# An antibody Fv against 30S ribosomal protein S1

The starting design is an antibody Fv that sits on 30S ribosomal protein S1 mainly through its three heavy-chain CDR loops and CDR-L3. All structures and binding outcomes here are computed, and none is measured.

Target sequence: MPASRLDPRRVPNLDEFVGQQVLAKIIEFHRRKGRVILSRRAVLEEGQKKAREAFLKSLEPGQVVEGTVVEVTDFGVFVNLGPVDGLVHRSEITWGRFKHRREVIQKGQKVKAQVLSVDPEKERVNLSIKALIPDPWTTVAEKYPVGTRVRGKVVGLTQFGAFVEVEPGLEGLIHISELSWTKRPKHPSEVVK

Starting design: VH: EVQLVQSGAELKKPGESLKISCKASGYSFTEYLIVWVRQMPGEGLEWMGSIDPYDSETRYSLSFEGRVTFSVDKSTTTAYLQWSSLKVSDSAIYYCARGAGWGSGGRGFDPWGQGTLVTVSS VL: DIVMTQSPSSLSASVGDRVTITCRASQSIEDSLNWYQQKPGKAPKVLIYAADKRPSGIPSRFSGSGSGSHFTLTISSLQPEDFATYYCQENYDGMVKTFGQGTKVEIK

Co-folded model of the target and the binder:
């Protein structure tokens, strides 16, 4: 067996493997020499493919899985689930706004997510973290009755006023006429930040 | 070949609406973000925001939120940038580019469209 | 927002010169920095991504280095086609992507 097919990291001294039992795949016959060519790497790659296929078949939409964040991108967050990685799309991370995904999710973080869909051909799993968090609008009247004083973070400025986030996914609008007592500002930035 | 082809130059007056296009080809349109970048005359590059063609989810820089609208048409693999009321200060070159996608998170914007010159004058 | 500051804003150099352009971020962005080249009248093109990685087709005379908040682009031997404007860009997965103000490289 060629050294590159014995161990993918290449072992400098092959004598260390003498007497060990290894699992290998037959990849070629040399009938005239009475030998076969074996590959341990081919066996390992076949086993990884089978593990991915079995894992993907076991997943169902709605199932809750746990994984480790492996990459944070502007498209979304990739989460290792074991044999495959899943994607939490950028809209599926949280109900609220954020400037950087690293303020909410960091590489190496363990997360729980709900399976939205599985594509076995592309070996892709779509996930949602926010699906495990209740939509804040379902309880808004109970939490914030009319007349309640609230604190919020300014998350957007427009020509019509300031958007204020009371909690993730729940925003109110302060109209521009309500931002100042003495003068109608032309833009919210003249009064707030 | 992966490419983005933008609509031609526009000469407009203040207050007019405008919609410019960015046609994508050579890749799976719904697997990558489309980003928009403004370059004012003699100035640097300015990120305007992005749209995900899969679900039309948009993200705008603070400077452009409420001032422009991004949209997509999956059936024609085309992204759009739209103003409801142009200002002279909107005169610039506008680029579309392919952003992050499946398996391509950190590779920068590639490719870019050729740019659309928008001139707004009285 | 992360502020990206390039220096110099412009430079003059001769063919064959070694050119260094720097980019400073207002906070650590780890290795999440890209470099673009833009020739007059053309769209930008990615030169370097992830601080030091060169896409296929980019000549080896272009190299990037740095991490955290200080980054450099080096052109080891300037060629006639390298007279352009160069931009750094943070790619730190924010709602906002910030470009540096650009560095114009002109013929001496």
């Amino acid at each position: 067996m060629p050294a590159s097919r014995l161990d993918p990291r290449r072992v400098p001294n092959l004598d260390e493997f003498v007497g060990q039992q290894v699992l290998a795949k037959i990849i070629e016959f040399h009938r005239r020499k009475g030998r076969v060519i074996l590959s341990r790497r081919a066996v390992l790659e076949e086993g990884q493919k089978k593990a991915r296929e079995a894992f993907l078949k076991s997943l169902e939409p709605g199932q809750v899985v746990e994984g480790t964040v492996v990459e944070v991108t502007d498209f979304g967050v990739f989460v290792n689930l074991g044999p495959v990685d899943g994607l939490v799309h950028r809209s599926e991370i949280t109900w609220g706004r954020f400037k950087h995904r690293r303020e909410v999710i960091q590489k190496g973080q363990k997360v729980k997510a709900q399976v939205l869909s599985v594509d076995p051909e592309k070996e892709r799993v779509n996930l949602s973290i926010k699906a495990l968090i209740p939509d804040p609008w379902t309880t808004v009247a109970e939490k914030y009755p009319v007349g309640t004083r609230v604190r919020g973070k300014v998350v957007g400025l427009t020509q019509f006023g300031a958007f204020v986030e009371v909690e993730p996914g729940l925003e109110g609008l302060i109209h521009i006429s309500e931002l100042s007592w003495t003068k109608r500002p032309k833009h919210p930035s003249e009064v707030v930040k | 070949e992966v490419q983005l082809v933008q609509s031609g130059a526009e000469l407009k007056k203040p207050g007019e609406s405008l919609k410019i296009s960015c046609k994508a080809s050579g890749y799976s349109f719904t697997e990558y973000l489309i980003v928009w970048v403004r370059q004012m005359p003699g100035e640097g590059l300015e990120w305007m925001g992005s749209i995900d063609p899969y679900d039309s989810e948009t993200r705008y820089s603070l400077s452009f939120e409420g001032r422009v609208t991004f949209s997509v048409d999956k059936s024609t693999t085309t992204a759009y940038l739209q103003w409801s009321s142009l200002k002279v200060s909107d005169s610039a070159i506008y680029y579309c580019a392919r952003g992050a996608g499946w398996g391509s998170g950190g590779r920068g914007f590639d490719p870019w469209g050729q740019g659309t010159l928008v001139t707004v004058s009285s | 927002d992360i502020v990206m500051t390039q220096s110099p804003s412009s430079l003059s150099a001769s063919v064959g010169d070694r050119v260094t352009i720097t980019c400073r971020a207002s906070q650590s962005i780890e290795d999440s920095l890209n470099w673009y080249q833009q020739k007059p009248g053309k769209a930008p093109k990615v030169l370097i991504y992830a601080a030091d990685k060169r896409p296929s087709g980019i000549p080896s005379r272009f190299s990037g280095s740095g991490s955290g908040s200080h980054f450099t682009l080096t052109i080891s031997s300037l060629q006639p086609e390298d007279f352009a404007t160069y931009y750094c860009q943070e790619n730190y997965d924010g709602m906002v992507k910030t470009f540096g103000q650009g560095t114009k490289v002109e013929i001496k």

Numbering is sequential along each chain rather than following an antibody scheme. Heavy Trp102 rests against target Phe75, Phe78, Leu87 and Arg124. Heavy Glu31 forms salt bridges with target Lys122 and Arg124, while CDR-H2 gathers around target Arg90. CDR-L3 reaches target Asp74, Phe98, Lys99 and Arg102. Each variant is made from the baseline, the best design so far, and compared with it.

## The first two heavy-chain loops

Is heavy Asp52Tyr/Tyr54Ile predicted to help binding, hinder it, or neither? Neither, really, so the baseline stays. Heavy Asp52 only grazes target Phe75, His89 and Arg90, whereas tyrosine lies against the first two. Heavy position 54 has no lasting contact either way. The added aromatic contact brings no net gain in this pair.

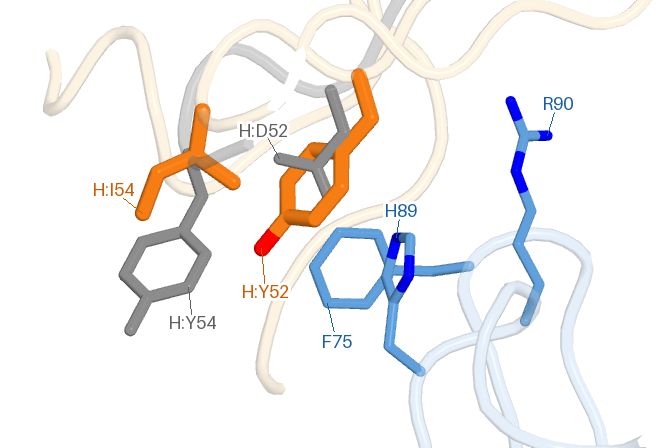
Heavy Asp52Tyr/Tyr54Ile, with old side chains in gray, new ones in orange, and target Phe75, His89 and Arg90 in blue. Dashes in these pictures mark polar contacts in a single prediction; some don't hold up in repeat predictions, and the text doesn't count them.

What do you predict for target engagement with heavy Glu31Phe/Ser50Gly? The computed engagement is about the same, and neither mutation is kept. Phenylalanine gives up both salt bridges of heavy Glu31 but leans on target Arg124, and glycine loses the serine's hydrogen bond to target Arg90. That arginine also parts from heavy Leu33 and Arg59 but gains a salt bridge with heavy Asp52, which may offset the losses.

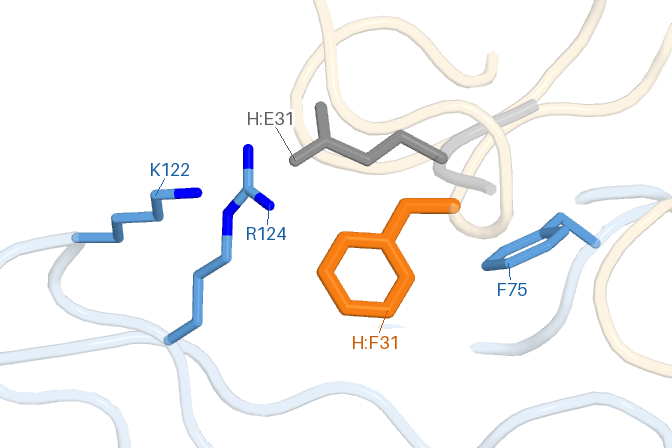
Heavy Glu31Phe beside target Phe75, Lys122 and Arg124.

## The hydrophobic patch and the light-chain edge

Where does heavy Tyr54Lys/Trp102Tyr land relative to the baseline? Far below it in predicted binding. Heavy Tyr54 has no stable contact to lose, but the tryptophan spans the patch around target Phe78 and Leu87. The variant cannot be placed reliably, so blaming the smaller ring is an inference.

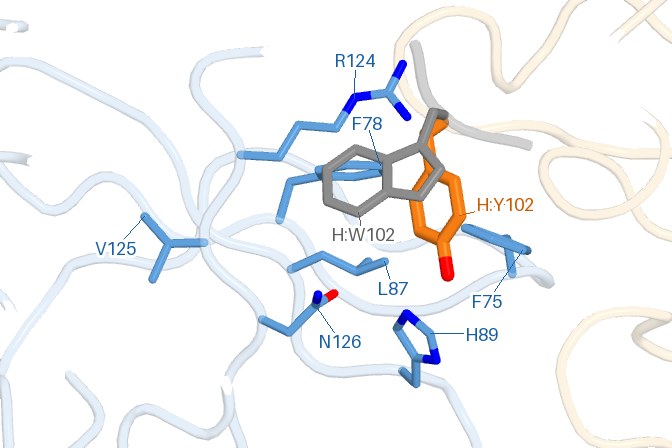
Heavy Trp102Tyr, overlaid on the earlier design's pose, near target Phe75, Phe78, Leu87 and Arg124.

What is the expected binding outcome of heavy Trp102Phe alone? Probably much diminished binding. No dependable pose emerges, but this single mutation isolates the position. Phenylalanine keeps an aromatic ring, so the patch seems to need something more from tryptophan, perhaps its broader surface.

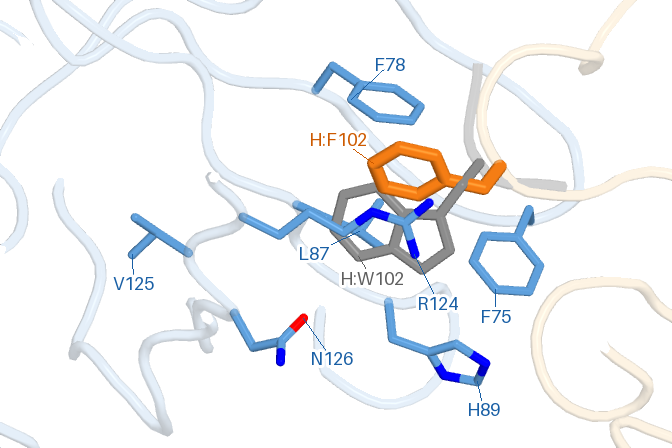
Heavy Trp102Phe among target Phe75, Phe78, Leu87 and Arg124.

What is your verdict on heavy Asp52Phe with light Asp93Glu/Met95Pro? A large predicted hindrance. In the baseline, both aspartates barely reach the target, while light Met95 contacts target Phe98 and shares a backbone hydrogen bond with target Lys99. Proline restricts the backbone and lacks an amide hydrogen, so it could disturb this loop. With three mutations and an uncertain pose, the cause stays open.

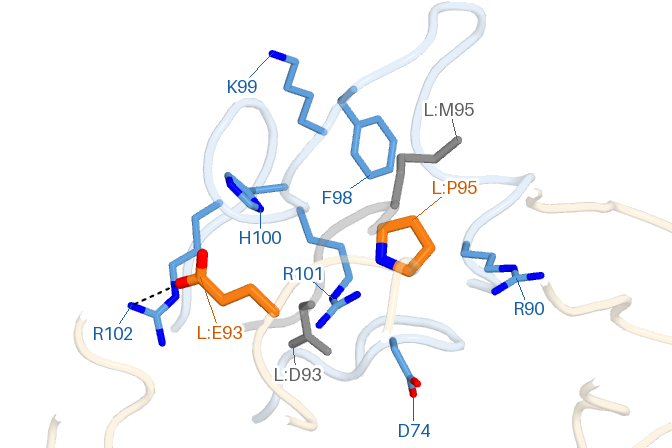
Light Asp93Glu/Met95Pro near target Asp74 and the stretch from Phe98 to Arg102.

How should heavy Trp102Tyr with light Val96Leu affect engagement? Weaker engagement is predicted. Light Val96 has no steady partner on the target, and the variant's placement is unresolved. Losing the tryptophan's contacts is the likelier cause, given the phenylalanine result.

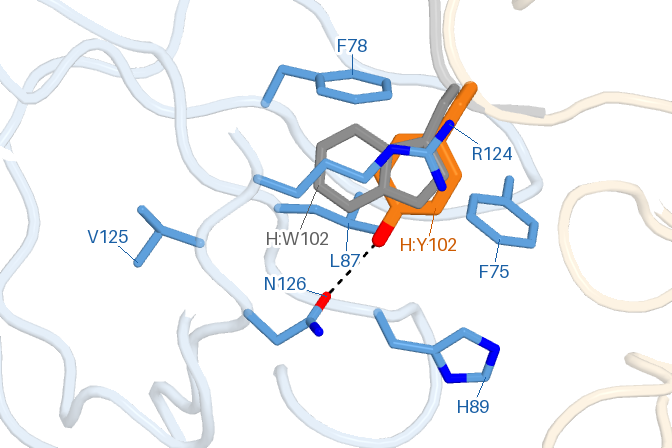
Heavy Trp102Tyr beside target Phe75, Phe78, Leu87 and Arg124.

## Around target Arg90 and Asp74

Where does heavy Arg59Tyr/Gly105Glu with light Lys97Asn land? Far below the baseline in modelled binding, so the starting design still stands. Heavy Arg59 hydrogen-bonds to the backbone of target Arg90 despite their like charges, heavy Gly105 skims target Glu71 and Thr73, and light Lys97 touches target Asp74. Removing two positive charges and adding a negative one may suit this acidic stretch poorly, though there is no trustworthy pose to check.

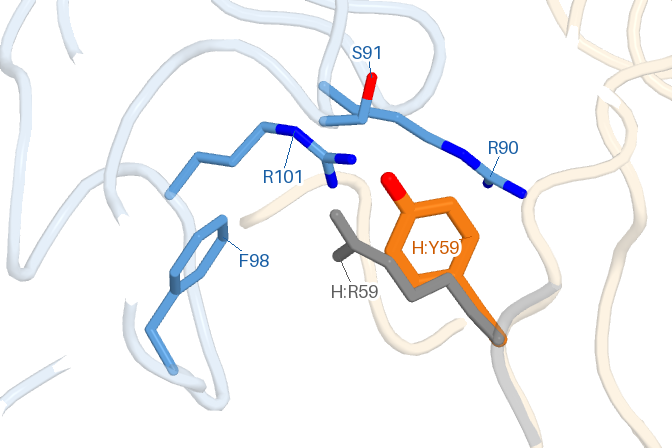
Heavy Arg59Tyr, overlaid on the earlier design's pose, with target Arg90, Ser91, Phe98 and Arg101.

What binding outcome is expected from heavy Glu57Tyr? Probably improved binding, and this becomes the baseline. Glutamate makes a salt bridge and a backbone hydrogen bond with target Arg90 and touches target Ser91. Tyrosine simply lies against the arginine, which now pairs with heavy Asp52 and Asp55 and leaves heavy Leu33 and Ser50. Heavy Asp52 also meets target Phe75, while heavy Glu31 loses its bridge to target Lys122. Arginine's flat, charged group suits both aromatic and acidic neighbors, which plausibly explains the gain.

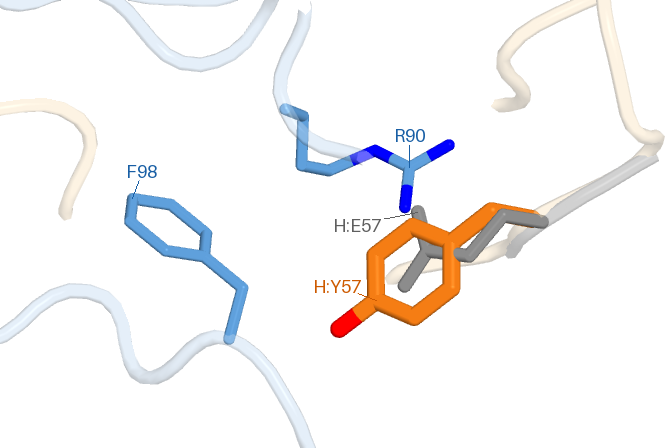
Heavy Glu57Tyr with target Arg90 and Phe98, the old binder overlaid on the new pose.

Is heavy Trp102Tyr with light Lys97Glu a help, a hindrance, or neither? A severe hindrance, by prediction. In this baseline the tryptophan covers target Phe78, Leu87 and Arg124, and light Lys97 forms a salt bridge with target Asp74. The variant has no reliable pose, but both the smaller ring and the reversed charge could contribute.

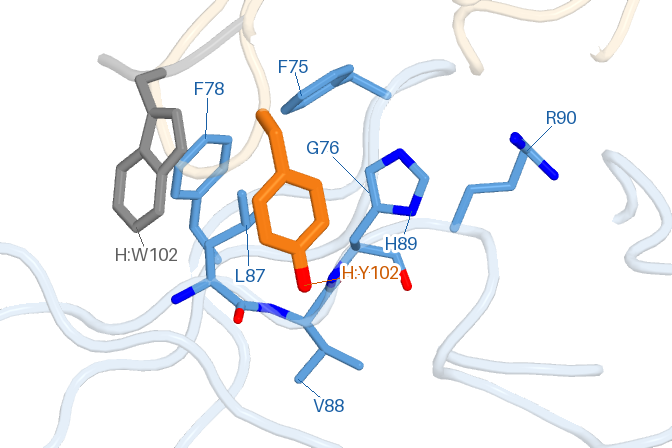
Heavy Trp102Tyr, overlaid on the earlier design's pose, near target Phe75, Phe78 and Leu87.

What consequence do you predict for heavy Leu33Met/Asp55Leu? Much weaker computed engagement, so the baseline holds. Heavy Leu33 sits against target Asp74 and Phe75, and heavy Asp55 pairs with target Arg90. Leucine cannot make that salt bridge, and flexible methionine may fit less snugly. The new contacts are too uncertain to separate these possibilities.

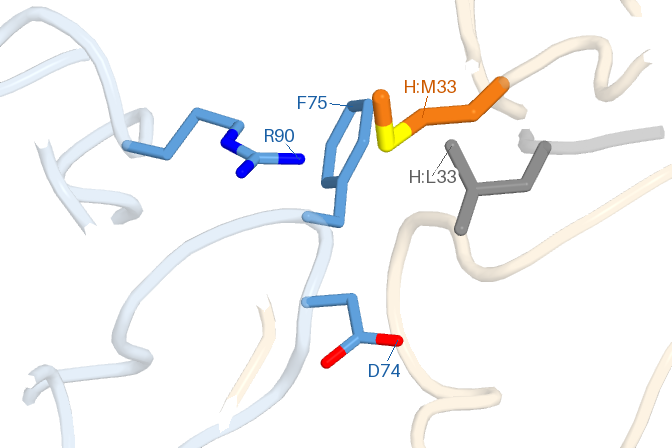
Heavy Leu33Met beside target Asp74, Phe75 and Arg90.

## CDR-H1 and CDR-L3 at the basic flanks

Where does heavy Ser28Thr with light Met95Ser land against the baseline? Above it in predicted binding, and both mutations carry forward. Heavy Thr28 just reaches target Lys122, where serine has no steady contact. Light Ser95 only brushes target His100, against which methionine rests. Nearby, light Asp93 gains a salt bridge with target Arg101, although it also approaches the like-charged target Asp74. The benefit may be indirect, and neither mutation can claim it alone.

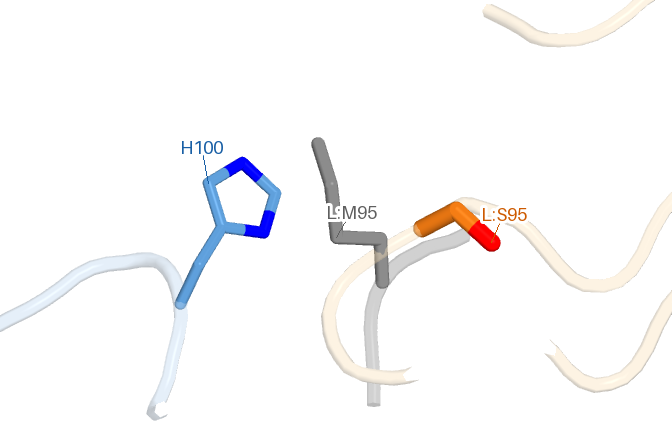
Light Met95Ser next to target His100.

What is the expected outcome of heavy Glu31Asp/Gly108Ser with light Asp93Glu? Probably improved binding, and all three join the baseline. Heavy Asp31 keeps the salt bridge to target Arg124, and heavy position 108 makes no lasting contact either way. Light Glu93 retains the bridges to target Arg101 and Arg102, adds contact with target Thr73, Asp74 and His100, and gains a backbone hydrogen bond to that histidine. It remains close to the negative charge of target Asp74.

Elsewhere, heavy Thr28 hydrogen-bonds to target Lys122 and heavy Arg107 pairs with target Glu71, while heavy Trp102 loses contact with target Asn126. Glutamate's longer reach may help, but its effect is not isolated, and the same mutation is part of the much poorer variant containing light Pro95.

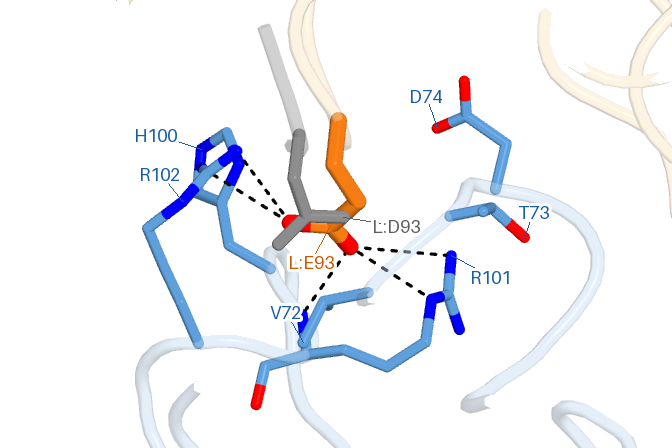
Light Asp93Glu among target Val72, Thr73, Asp74, His100, Arg101 and Arg102.

## CDR-H2 at target His89 and Arg90

Would you call heavy Asp52Thr/Tyr54Trp/Asp55Thr a help, a hindrance, or neither? A large predicted hindrance, and it is set aside. Both aspartates bridge to target Arg90, heavy Asp52 also hydrogen-bonds to target His89, and heavy Tyr54 leans on that histidine. Losing both charges is a plausible cause, though without a credible pose the bulkier tryptophan cannot be excluded.

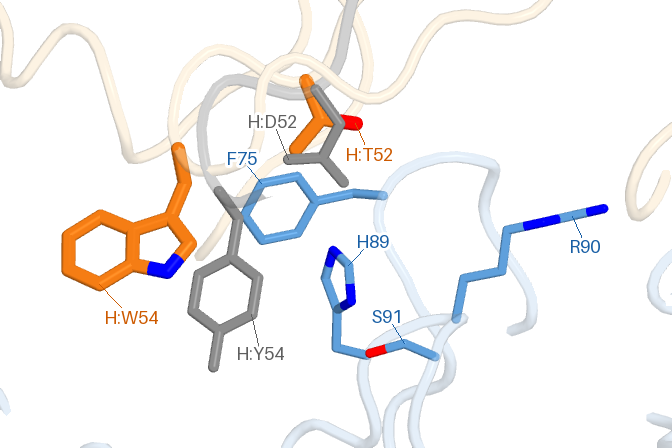
Heavy Asp52Thr/Tyr54Trp near target Phe75, His89, Arg90 and Ser91.

What do you predict for heavy Asp31Glu/Tyr54His/Tyr57Asp? Weaker modelled engagement, so the baseline stays. Heavy position 31 still bridges to target Arg124, and heavy position 54 still touches target His89. Heavy Asp57 keeps contact with target Arg90 and even adds a salt bridge, so the contacts alone do not explain the decline. A preference for a ring over an acid here would agree with heavy Glu57Tyr.

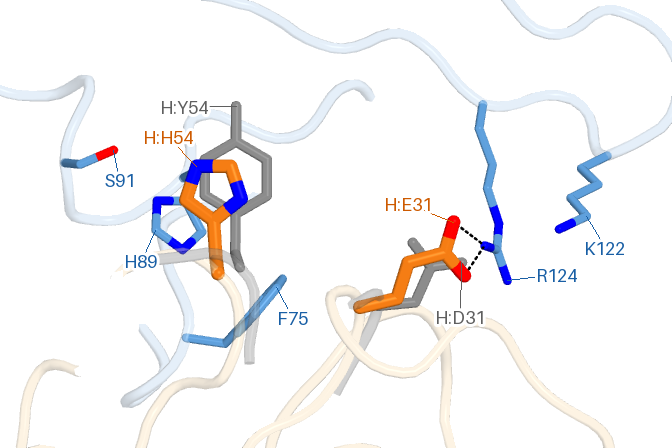
Heavy Asp31Glu/Tyr54His with target Phe75, His89, Ser91, Lys122 and Arg124.

## The whole interface

The best design carries heavy Ser28Thr/Glu31Asp/Glu57Tyr/Gly108Ser and light Asp93Glu/Met95Ser. Its predicted binding is far better than the starting design's, and its interface is modelled with moderate confidence.

Final design: VH: EVQLVQSGAELKKPGESLKISCKASGYTFTDYLIVWVRQMPGEGLEWMGSIDPYDSYTRYSLSFEGRVTFSVDKSTTTAYLQWSSLKVSDSAIYYCARGAGWGSGGRSFDPWGQGTLVTVSS VL: DIVMTQSPSSLSASVGDRVTITCRASQSIEDSLNWYQQKPGKAPKVLIYAADKRPSGIPSRFSGSGSGSHFTLTISSLQPEDFATYYCQENYEGSVKTFGQGTKVEIK

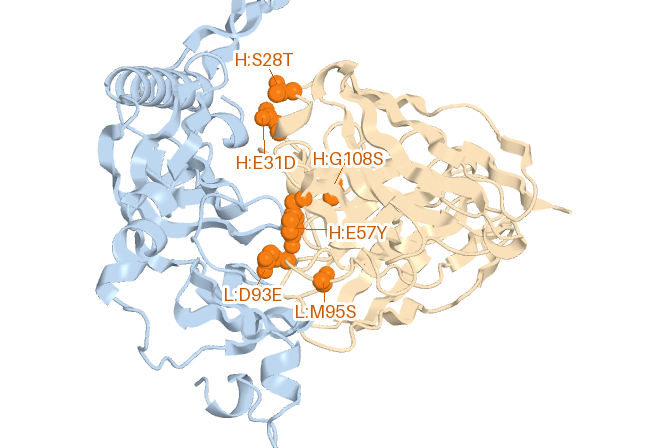
The final complex, with the target pale blue, the binder pale orange, and side chains that differ from the start as orange spheres.

The predictions favor tryptophan at heavy 102, against target Phe78, Leu87 and Arg124, and tyrosine at heavy 57, against target Arg90. Single mutations support both choices. With less direct evidence, they favor aspartates at heavy 52 and 55 around target Arg90, an acid at light 93 for target Arg101 and Arg102, and positive side chains at heavy 59, heavy 107 and light 97 facing target Glu71 and Asp74.

They argue against a smaller ring at heavy 102. More tentatively, they disfavor proline at light 95, removing the aspartates paired with target Arg90, and removing the positive charges near target Asp74.